The starting design is an antibody Fv modelled against the bacterial large ribosomal subunit protein bL21, where it lies across several strands and reaches neighbouring loops.

Target: MYAVVKTGGKEYKISKGDLVRVEKLEGKVGDQVTLSDVLMVSDEGQVQVGTPFLANTMITGEIVQEIKGKKVLTYKMKRRKNYRRFKGHRQTYTYLKVNDIQTGTME

Starting design: VH: QVQLQQWGAGLLKPSETLSLTCAVYGGSLEDVLLSWIRQPPGKGLEWIGEINLYGNTNYNPSLKSRVTMSVDTSKNQFSLKVSSVTAADTAVYFCARHSQVIMQDNVWGKGTTVTVSS VL: QSVLTQPPSASGTPGQRVSISCSGSSSMDGDYLVWWYQQLPGTAPKLLIFVNNFRPSGVPDRFSGSKSGTSASLAISGLRSEDEADYYCAAHVDSINAYVFGTGTKVTVL

This is the structural model for those sequences.
């Protein structure tokens, strides 16, 4: 069983038990989080696809680590003569342990 | 299942260029780092460098002047060249694929023995 | 130069617990994450522990990892003869933007 979830503008194919590096999530290390923007679920060849998201479907997980990625240069060319502004920026990522993929069963 | 197969010339003379290729089967090059690691006989592992599908590289600073890596996305392959080899470059060379997203996704090739004659 | 230092060897009898340290040099930040690899004789390294203390599927739970500051440790509880191998820690070192393997530890089962 796997799901495709959208978070931080990116899509991730995940299964229960995965440790996934995603774009920064709000919270602290140890926090339980829920991701609800689930695009599809595949279970033993049975595929459910959302329009765009599946209702009553969510990913539960735990924030394990927050890490800074490689420094990304934000480059802007100023029109003033001999001026260049060079801004270093590090993306922050969340390591998310996937605990469960919950589907919309009303029982 | 992702599998790596690697090949290249195993016997070289000093000053020649070592050239190895690794093919990735059953896996995407998206969000992965493709790397080469070597192990001289009876010694530890030495990371040589890494490349992504866009051709961006990072090399071991001690080897950087002699190392070139490349990727061919149409063939799902990546390559290593080490110029001006000496006997010190005699080692088993491994290719590896590491996901930057699914942190447990880590696969190694079986290794290629390269011997540089003295 | 950034170095991950391991003891050159460790040993134990079957059933014992063996621990292997992995210490970062002073040039490394304490925030690095550690991978551990097992290398059986004549084979490629296999991922054993990732992100300090997680096990991939198929790795027995008698293998455990920990990290505190610049020091990491691999523990093998219930030591078995098949655990006789070389063990390497590894980490990405931000200051040089490079991956570094530890010096390696040969584990012998007596």
């Amino acid at each position: 069983m796997y799901a495709v979830v959208k978070t931080g503008g990116k899509e991730y194919k995940i299964s229960k038990g995965d440790l996934v590096r995603v774009e920064k999530l709000e919270g602290k290390v140890g926090d339980q989080v829920t991701l609800s923007d689930v695009l599809m679920v595949s279970d033993e060849g049975q595929v459910q696809v959302g329009t765009p998201f599946l209702a009553n479907t969510m990913i539960t997980g735990e924030i394990v680590q927050e890490i800074k990625g490689k420094k990304v240069l934000t480059y802007k060319m100023k029109r003033r003569k001999n001026y260049r502004r060079f801004k270093g920026h590090r993306q922050t990522y969340t390591y998310l342990k996937v605990n469960d993929i919950q589907t919309g069963t009303m029982e | 299942q992702v599998q790596l197969q690697q090949w290249g010339a195993g016997l070289l003379k000093p000053s020649e260029t070592l050239s190895l290729t690794c093919a990735v089967y059953g896996g995407s090059l998206e969000d992965v780092l493709l790397s080469w690691i070597r192990q001289p006989p009876g010694k530890g592992l030495e990371w040589i460098g890494e490349i992504n599908l866009y051709g961006n590289t990072n090399y071991n600073p001690s080897l950087k002047s002699r190392v070139t890596m490349s990727v061919d996305t149409s063939k799902n392959q990546f390559s290593l060249k080490v110029s001006s080899v000496t006997a010190a470059d005699t080692a088993v060379y491994f290719c590896a694929r590491h996901s930057q997203v699914i942190m447990q996704d880590n696969v190694w090739g079986k290794g290629t023995t390269v011997t540089v004659s003295s | 130069q950034s170095v991950l230092t391991q003891p050159p060897s460790a040993s134990g009898t079957p059933g014992q617990r063996v621990s292997i340290s992995c210490s970062g040099s002073s040039s490394m930040d304490g925030d690095y994450l550690v991978w551990w690899y097992q290398q059986l004789p004549g084979t490629a390294p296999k991922l054993l522990i990732f992100v300090n203390n997680f096990r991939p599927s198929g790795v027995p739970d008698r293998f455990s990892g920990s990290k505190s500051g610049t020091s990491a440790s691999l523990a093998i509880s219930g030591l078995r003869s098949e655990d006789e191998a070389d063990y390497y820690c590894a980490a990405h070192v931000d200051s040089i933007n490079a991956y570094v393997f530890g010096t390696g530890t040969k584990v012998t089962v007596l």

The antibody's heavy chain (HC) and light chain (LC) are each numbered sequentially. CDR-H3 runs along a target strand, with HC V101 and M103 pairing backbone to backbone with target R21 and L19, respectively. Beside it, LC L33, F50, V51 and F54 cover a largely hydrophobic target patch that includes L19, V64, I67 and Y95. All structures and effects described here are computed from predictions of the binding interface, and none is measured. Each variant is compared with the baseline, the best design up to that point.

## HC Q100D/M103F

HC Q100 makes a backbone hydrogen bond to target R21, while HC M103 rests against target L19 and Y95. With both replaced, predicted affinity falls sharply. The variant cannot be placed reliably on the target, and neither change can be singled out as the cause.

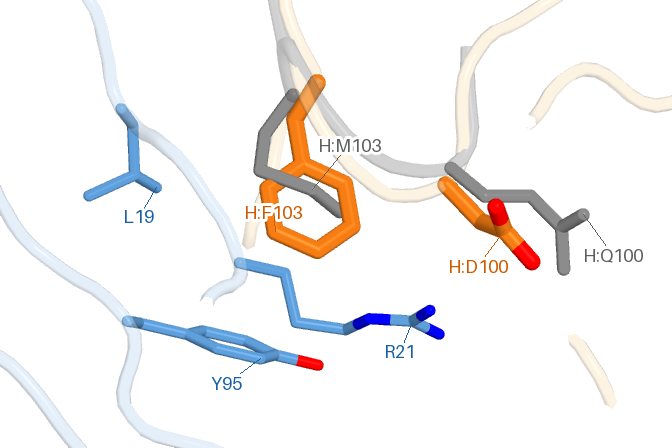
HC Q100D/M103F is shown with old side chains in gray, new ones in orange, and target L19, R21 and Y95 in blue. Here and below, any dashes link polar atoms that lie close in one sampled model; some don't hold up in repeat predictions, and the text doesn't count them.

## HC N58R/I102W

HC N58 in CDR-H2 grazes target K70, and HC I102 in CDR-H3 lies against target V20. Predicted affinity falls steeply, and no dependable binding geometry emerges. Charge repulsion from arginine or crowding by tryptophan could be responsible.

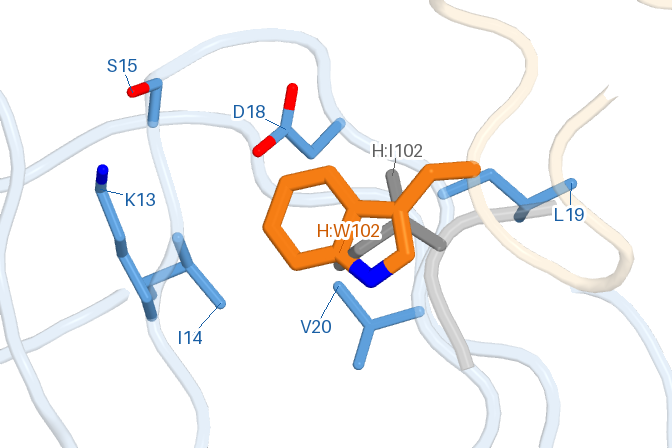
HC I102W is shown near target I14, D18, L19 and V20.

## HC Q100Y

Tyrosine replaces the glutamine whose backbone bonds to target R21. Predicted affinity holds steady. The bond persists and the ring leans on target R21, apparently adding little.

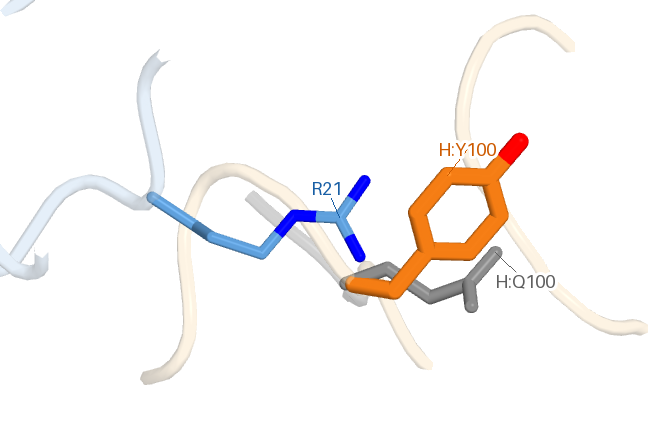
HC Q100Y is shown beside target R21.

## LC V51L

LC V51 in CDR-L2 sits against target L19 and Y95. With leucine there, predicted affinity falls. The complex is too uncertain to assign contacts, but a longer side chain may not fit this space.

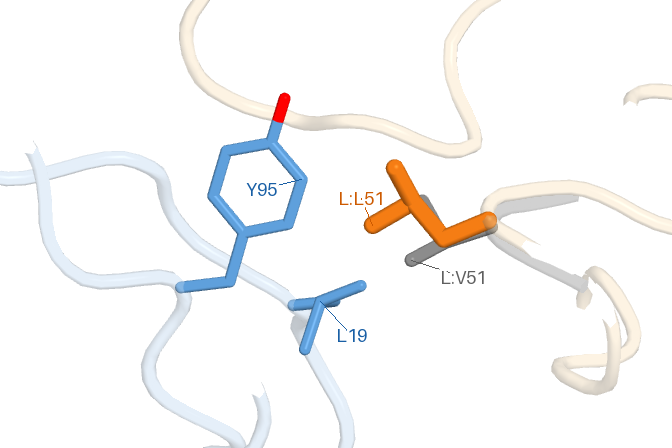
LC V51L is laid onto the earlier design's pose, with target L19 and Y95.

## LC F54W

LC F54, also in CDR-L2, covers target L19 and V64. Tryptophan leaves predicted affinity about the same. It keeps those contacts and reaches target K97, suggesting room for a larger ring.

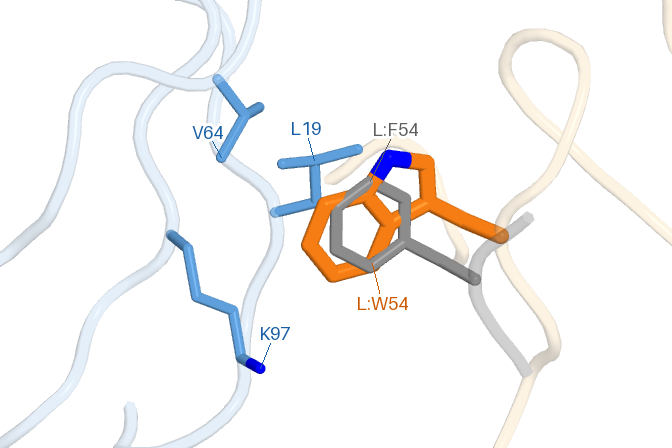
LC F54W is shown with target L19, V64 and K97.

## HC Q100E

This change puts an acid of similar size at HC Q100, the backbone partner of target R21. Predicted affinity rises sharply, and the variant becomes the baseline. The modelled contact is still the backbone bond, which does not explain the gain. Attraction between glutamate and the positively charged arginine is a plausible cause.

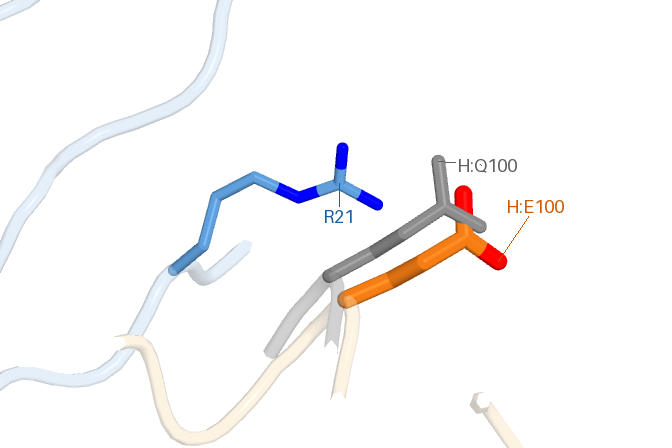
HC Q100E is shown beside target R21.

## LC F54M

Methionine replaces the ring that lies over target L19 and V64. Predicted affinity falls. The new side chain touches target L19 and K97 but loses V64. Since tryptophan retains that contact and is tolerated, a broad aromatic face probably suits this patch.

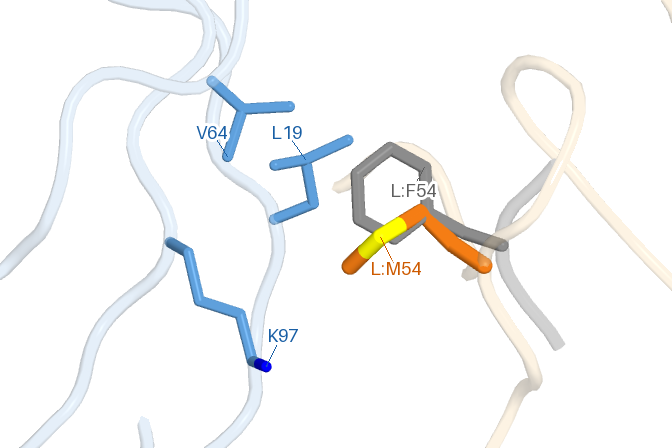
LC F54M is shown with target L19, V64 and K97.

## HC Q104N/LC L33Q

HC Q104 in CDR-H3 hydrogen-bonds to target D18 and the target L19 backbone, while LC L33 in CDR-L1 contacts target I67 and Y95. Predicted affinity is essentially unchanged. The shorter amide of asparagine preserves the bonds, whereas LC Q33 only brushes target Q65 and Y95, so close packing there may be dispensable.

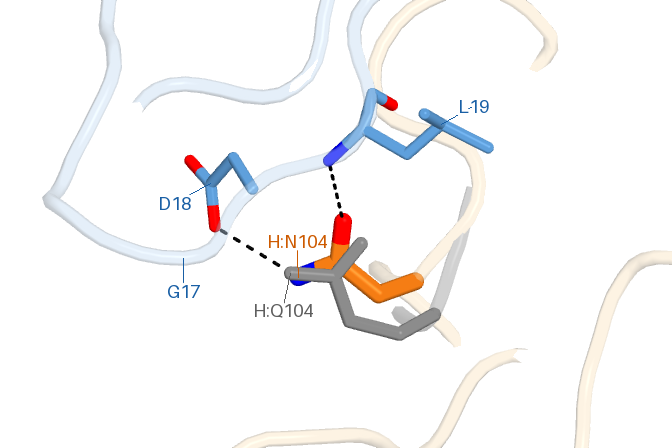
HC Q104N is shown with target G17, D18 and L19.

## HC E30K

HC E30 in CDR-H1 has no persistent contact with the target. Reversing its charge leaves predicted affinity level. The lysine just reaches target E11, probably too loosely to matter.

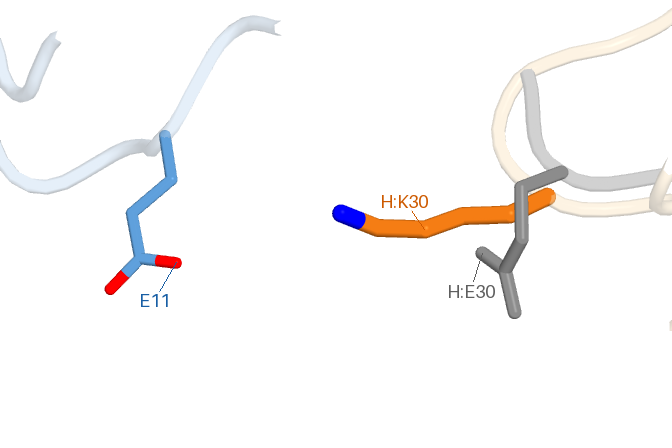
HC E30K is shown near target E11.

## HC E100D/M103V

Both changes shorten CDR-H3 side chains: HC E100 bonds through its backbone to target R21, and HC M103 covers target L19 and Y95. Predicted affinity falls. The new residues keep these contacts, and HC D100 also rests on target R21. Elsewhere, LC L33 gains target Q65, but HC I102 loses target D18 and LC F54 loses target L19. Shorter side chains may shift the fit, though their separate effects are unknown.

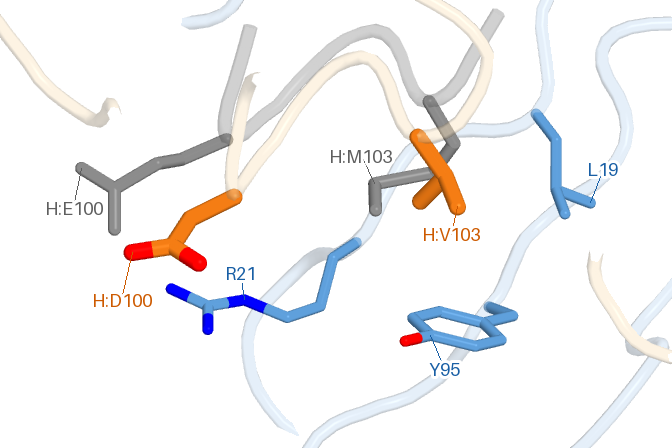
HC E100D/M103V is shown with target L19, R21 and Y95.

## LC D94T

LC D94 in CDR-L3 forms a salt bridge with target R90. Threonine makes no appreciable difference to predicted affinity. It has no lasting target contact, which suggests that the bridge contributes little.

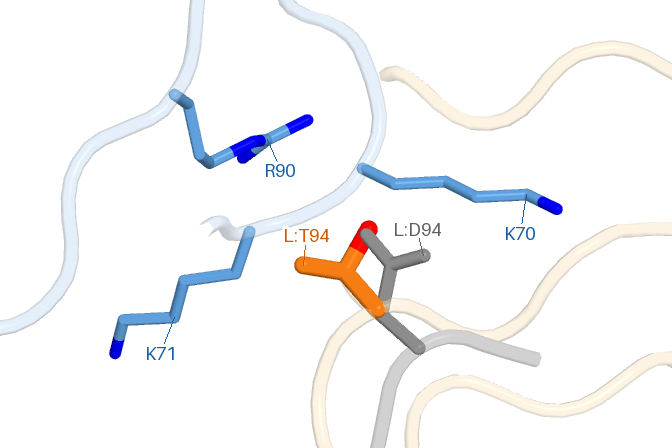
LC D94T is shown with target K70, K71 and R90.

## LC H92E

LC H92 in CDR-L3 lies against target K70. With glutamate, predicted affinity rises, and the change joins HC Q100E in the baseline. The glutamate keeps the contact and adds a salt bridge to that lysine, the likely source of the gain. LC D94 also settles against target K70, and LC L33 against target Q65.

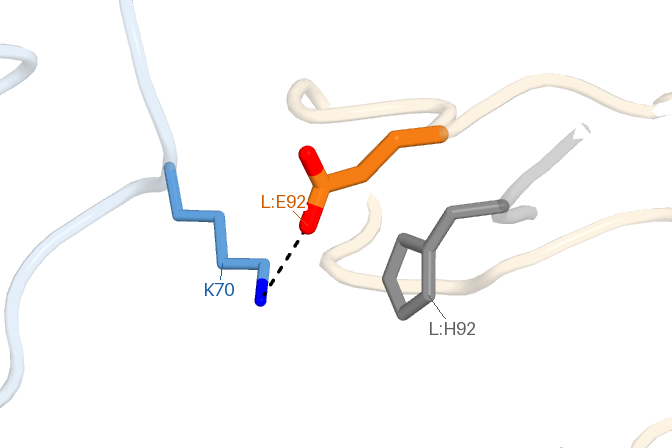
LC H92E is shown beside target K70.

## HC Y54G

HC Y54 in CDR-H2 makes no consistent target contact. Predicted affinity stays about the same when its side chain is removed. Glycine makes none either, as expected for a position outside the interface.

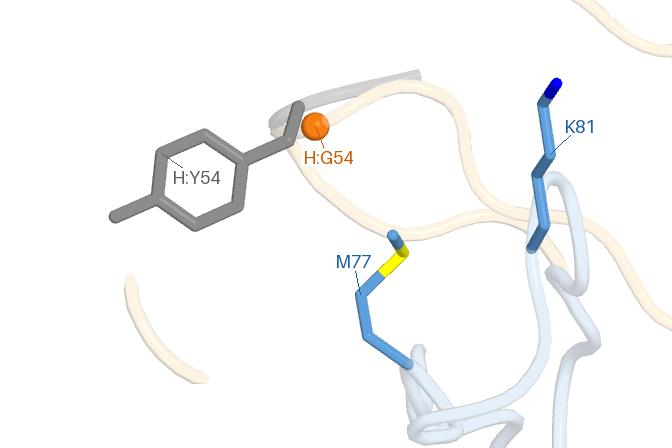
HC Y54G is shown with target M77 and K81.

## HC V101I/M103P

HC V101 touches target Y12 and pairs with the target R21 backbone. HC M103 pairs with the target L19 backbone and contacts target L19, R21 and Y95. Together, the changes make predicted affinity fall. Isoleucine preserves valine's contacts, but proline, lacking an amide hydrogen, loses the backbone bond. It also leaves target R21, and packing elsewhere on target D18, Q65 and K70 disappears. Broken strand pairing is the likely reason, although proline is not tested alone.

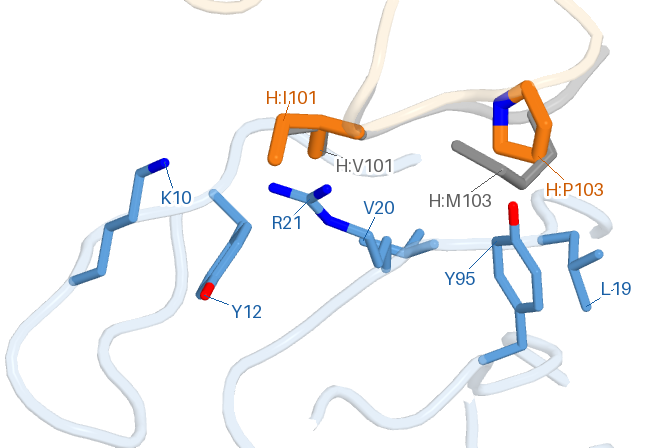
HC V101I/M103P is shown with target Y12, L19, R21 and Y95.

## HC E100K/LC F50N

In the current baseline, HC E100 has both a backbone bond and a salt bridge to target R21, and framework residue LC F50 rests on target L19. Predicted affinity falls by a large margin. Lysine keeps only the backbone bond, while asparagine still touches target L19. LC F54 shifts from target V64 to K97, and HC I102 loses target D18. Charge repulsion and a polar group on a hydrophobic patch may both contribute.

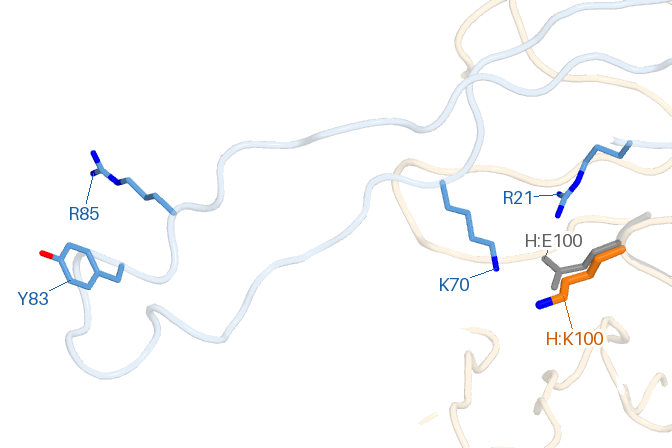
HC E100K is shown with target R21, K70, Y83 and R85.

## HC V101Y/N106I

HC V101 contacts target Y12 and the target R21 backbone, while HC N106, further along CDR-H3, has no stable target contact. Predicted affinity rises, and both changes enter the baseline. Tyrosine keeps valine's contacts, reaches target V20 and hydrogen-bonds to the target K13 backbone. HC Q104 trades its bond to target D18 for one to the target G17 backbone, HC I102 leaves target V20, and LC V51 leaves target Y95. Tyrosine's reach may explain the gain, but HC I106, though it stays off the target, could act indirectly.

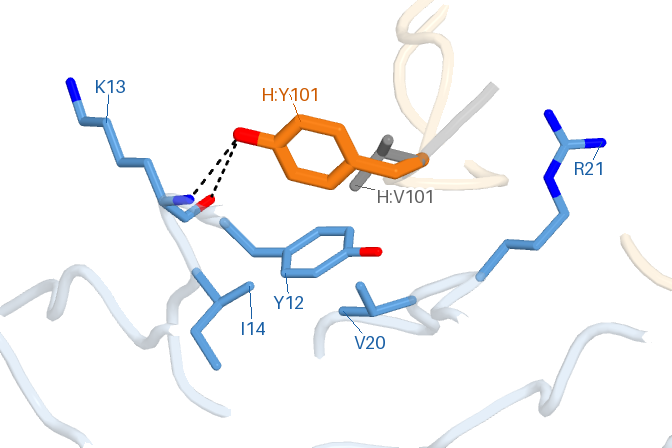
HC V101Y is shown with target Y12, K13, V20 and R21.

## HC E50D

HC E50 in CDR-H2 forms a salt bridge with target K70. Predicted affinity is little altered by the shorter acid. Aspartate loses the bridge, while LC N97 comes into contact with target K70. That contact, or the nearby LC E92, may compensate.

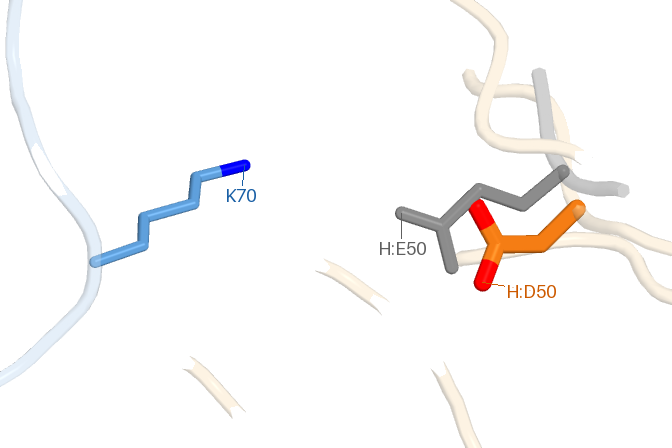
HC E50D is shown near target K70.

## The resulting design

The best design overall carries HC Q100E/V101Y/N106I and LC H92E. Its interface is modelled with confidence, and its predicted affinity is far above that of the start.

Final design: VH: QVQLQQWGAGLLKPSETLSLTCAVYGGSLEDVLLSWIRQPPGKGLEWIGEINLYGNTNYNPSLKSRVTMSVDTSKNQFSLKVSSVTAADTAVYFCARHSEYIMQDIVWGKGTTVTVSS VL: QSVLTQPPSASGTPGQRVSISCSGSSSMDGDYLVWWYQQLPGTAPKLLIFVNNFRPSGVPDRFSGSKSGTSASLAISGLRSEDEADYYCAAEVDSINAYVFGTGTKVTVL

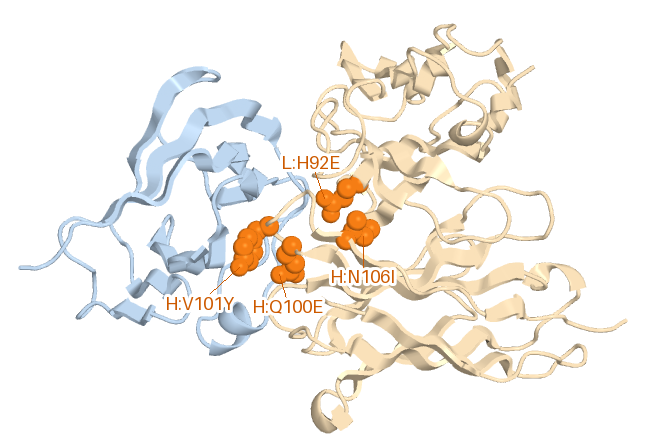
The final complex is shown with the target in pale blue, the binder in pale orange, and side chains that differ from the start as orange spheres.

## What the target wants from a binder

The predictions favor a CDR-H3 that pairs with the backbone of target L19 and R21. The preferred loop has tyrosine at HC 101, tested only together with HC I106, and methionine at HC 103 over target L19 and Y95. Glutamates at HC 100 and LC 92, facing target R21 and K70, have the clearest support, since each raises predicted affinity as a single change. The salt bridges from HC E50 and LC D94 appear dispensable.

Over the hydrophobic patch around target L19, the models favor a compact valine at LC 51 and an aromatic ring at LC 54, and they disfavor leucine and methionine, respectively. Evidence from paired changes also argues against proline or other replacements at HC 103, lysine or aspartate at HC 100, tryptophan at HC 102, arginine at HC 58 and asparagine at LC 50.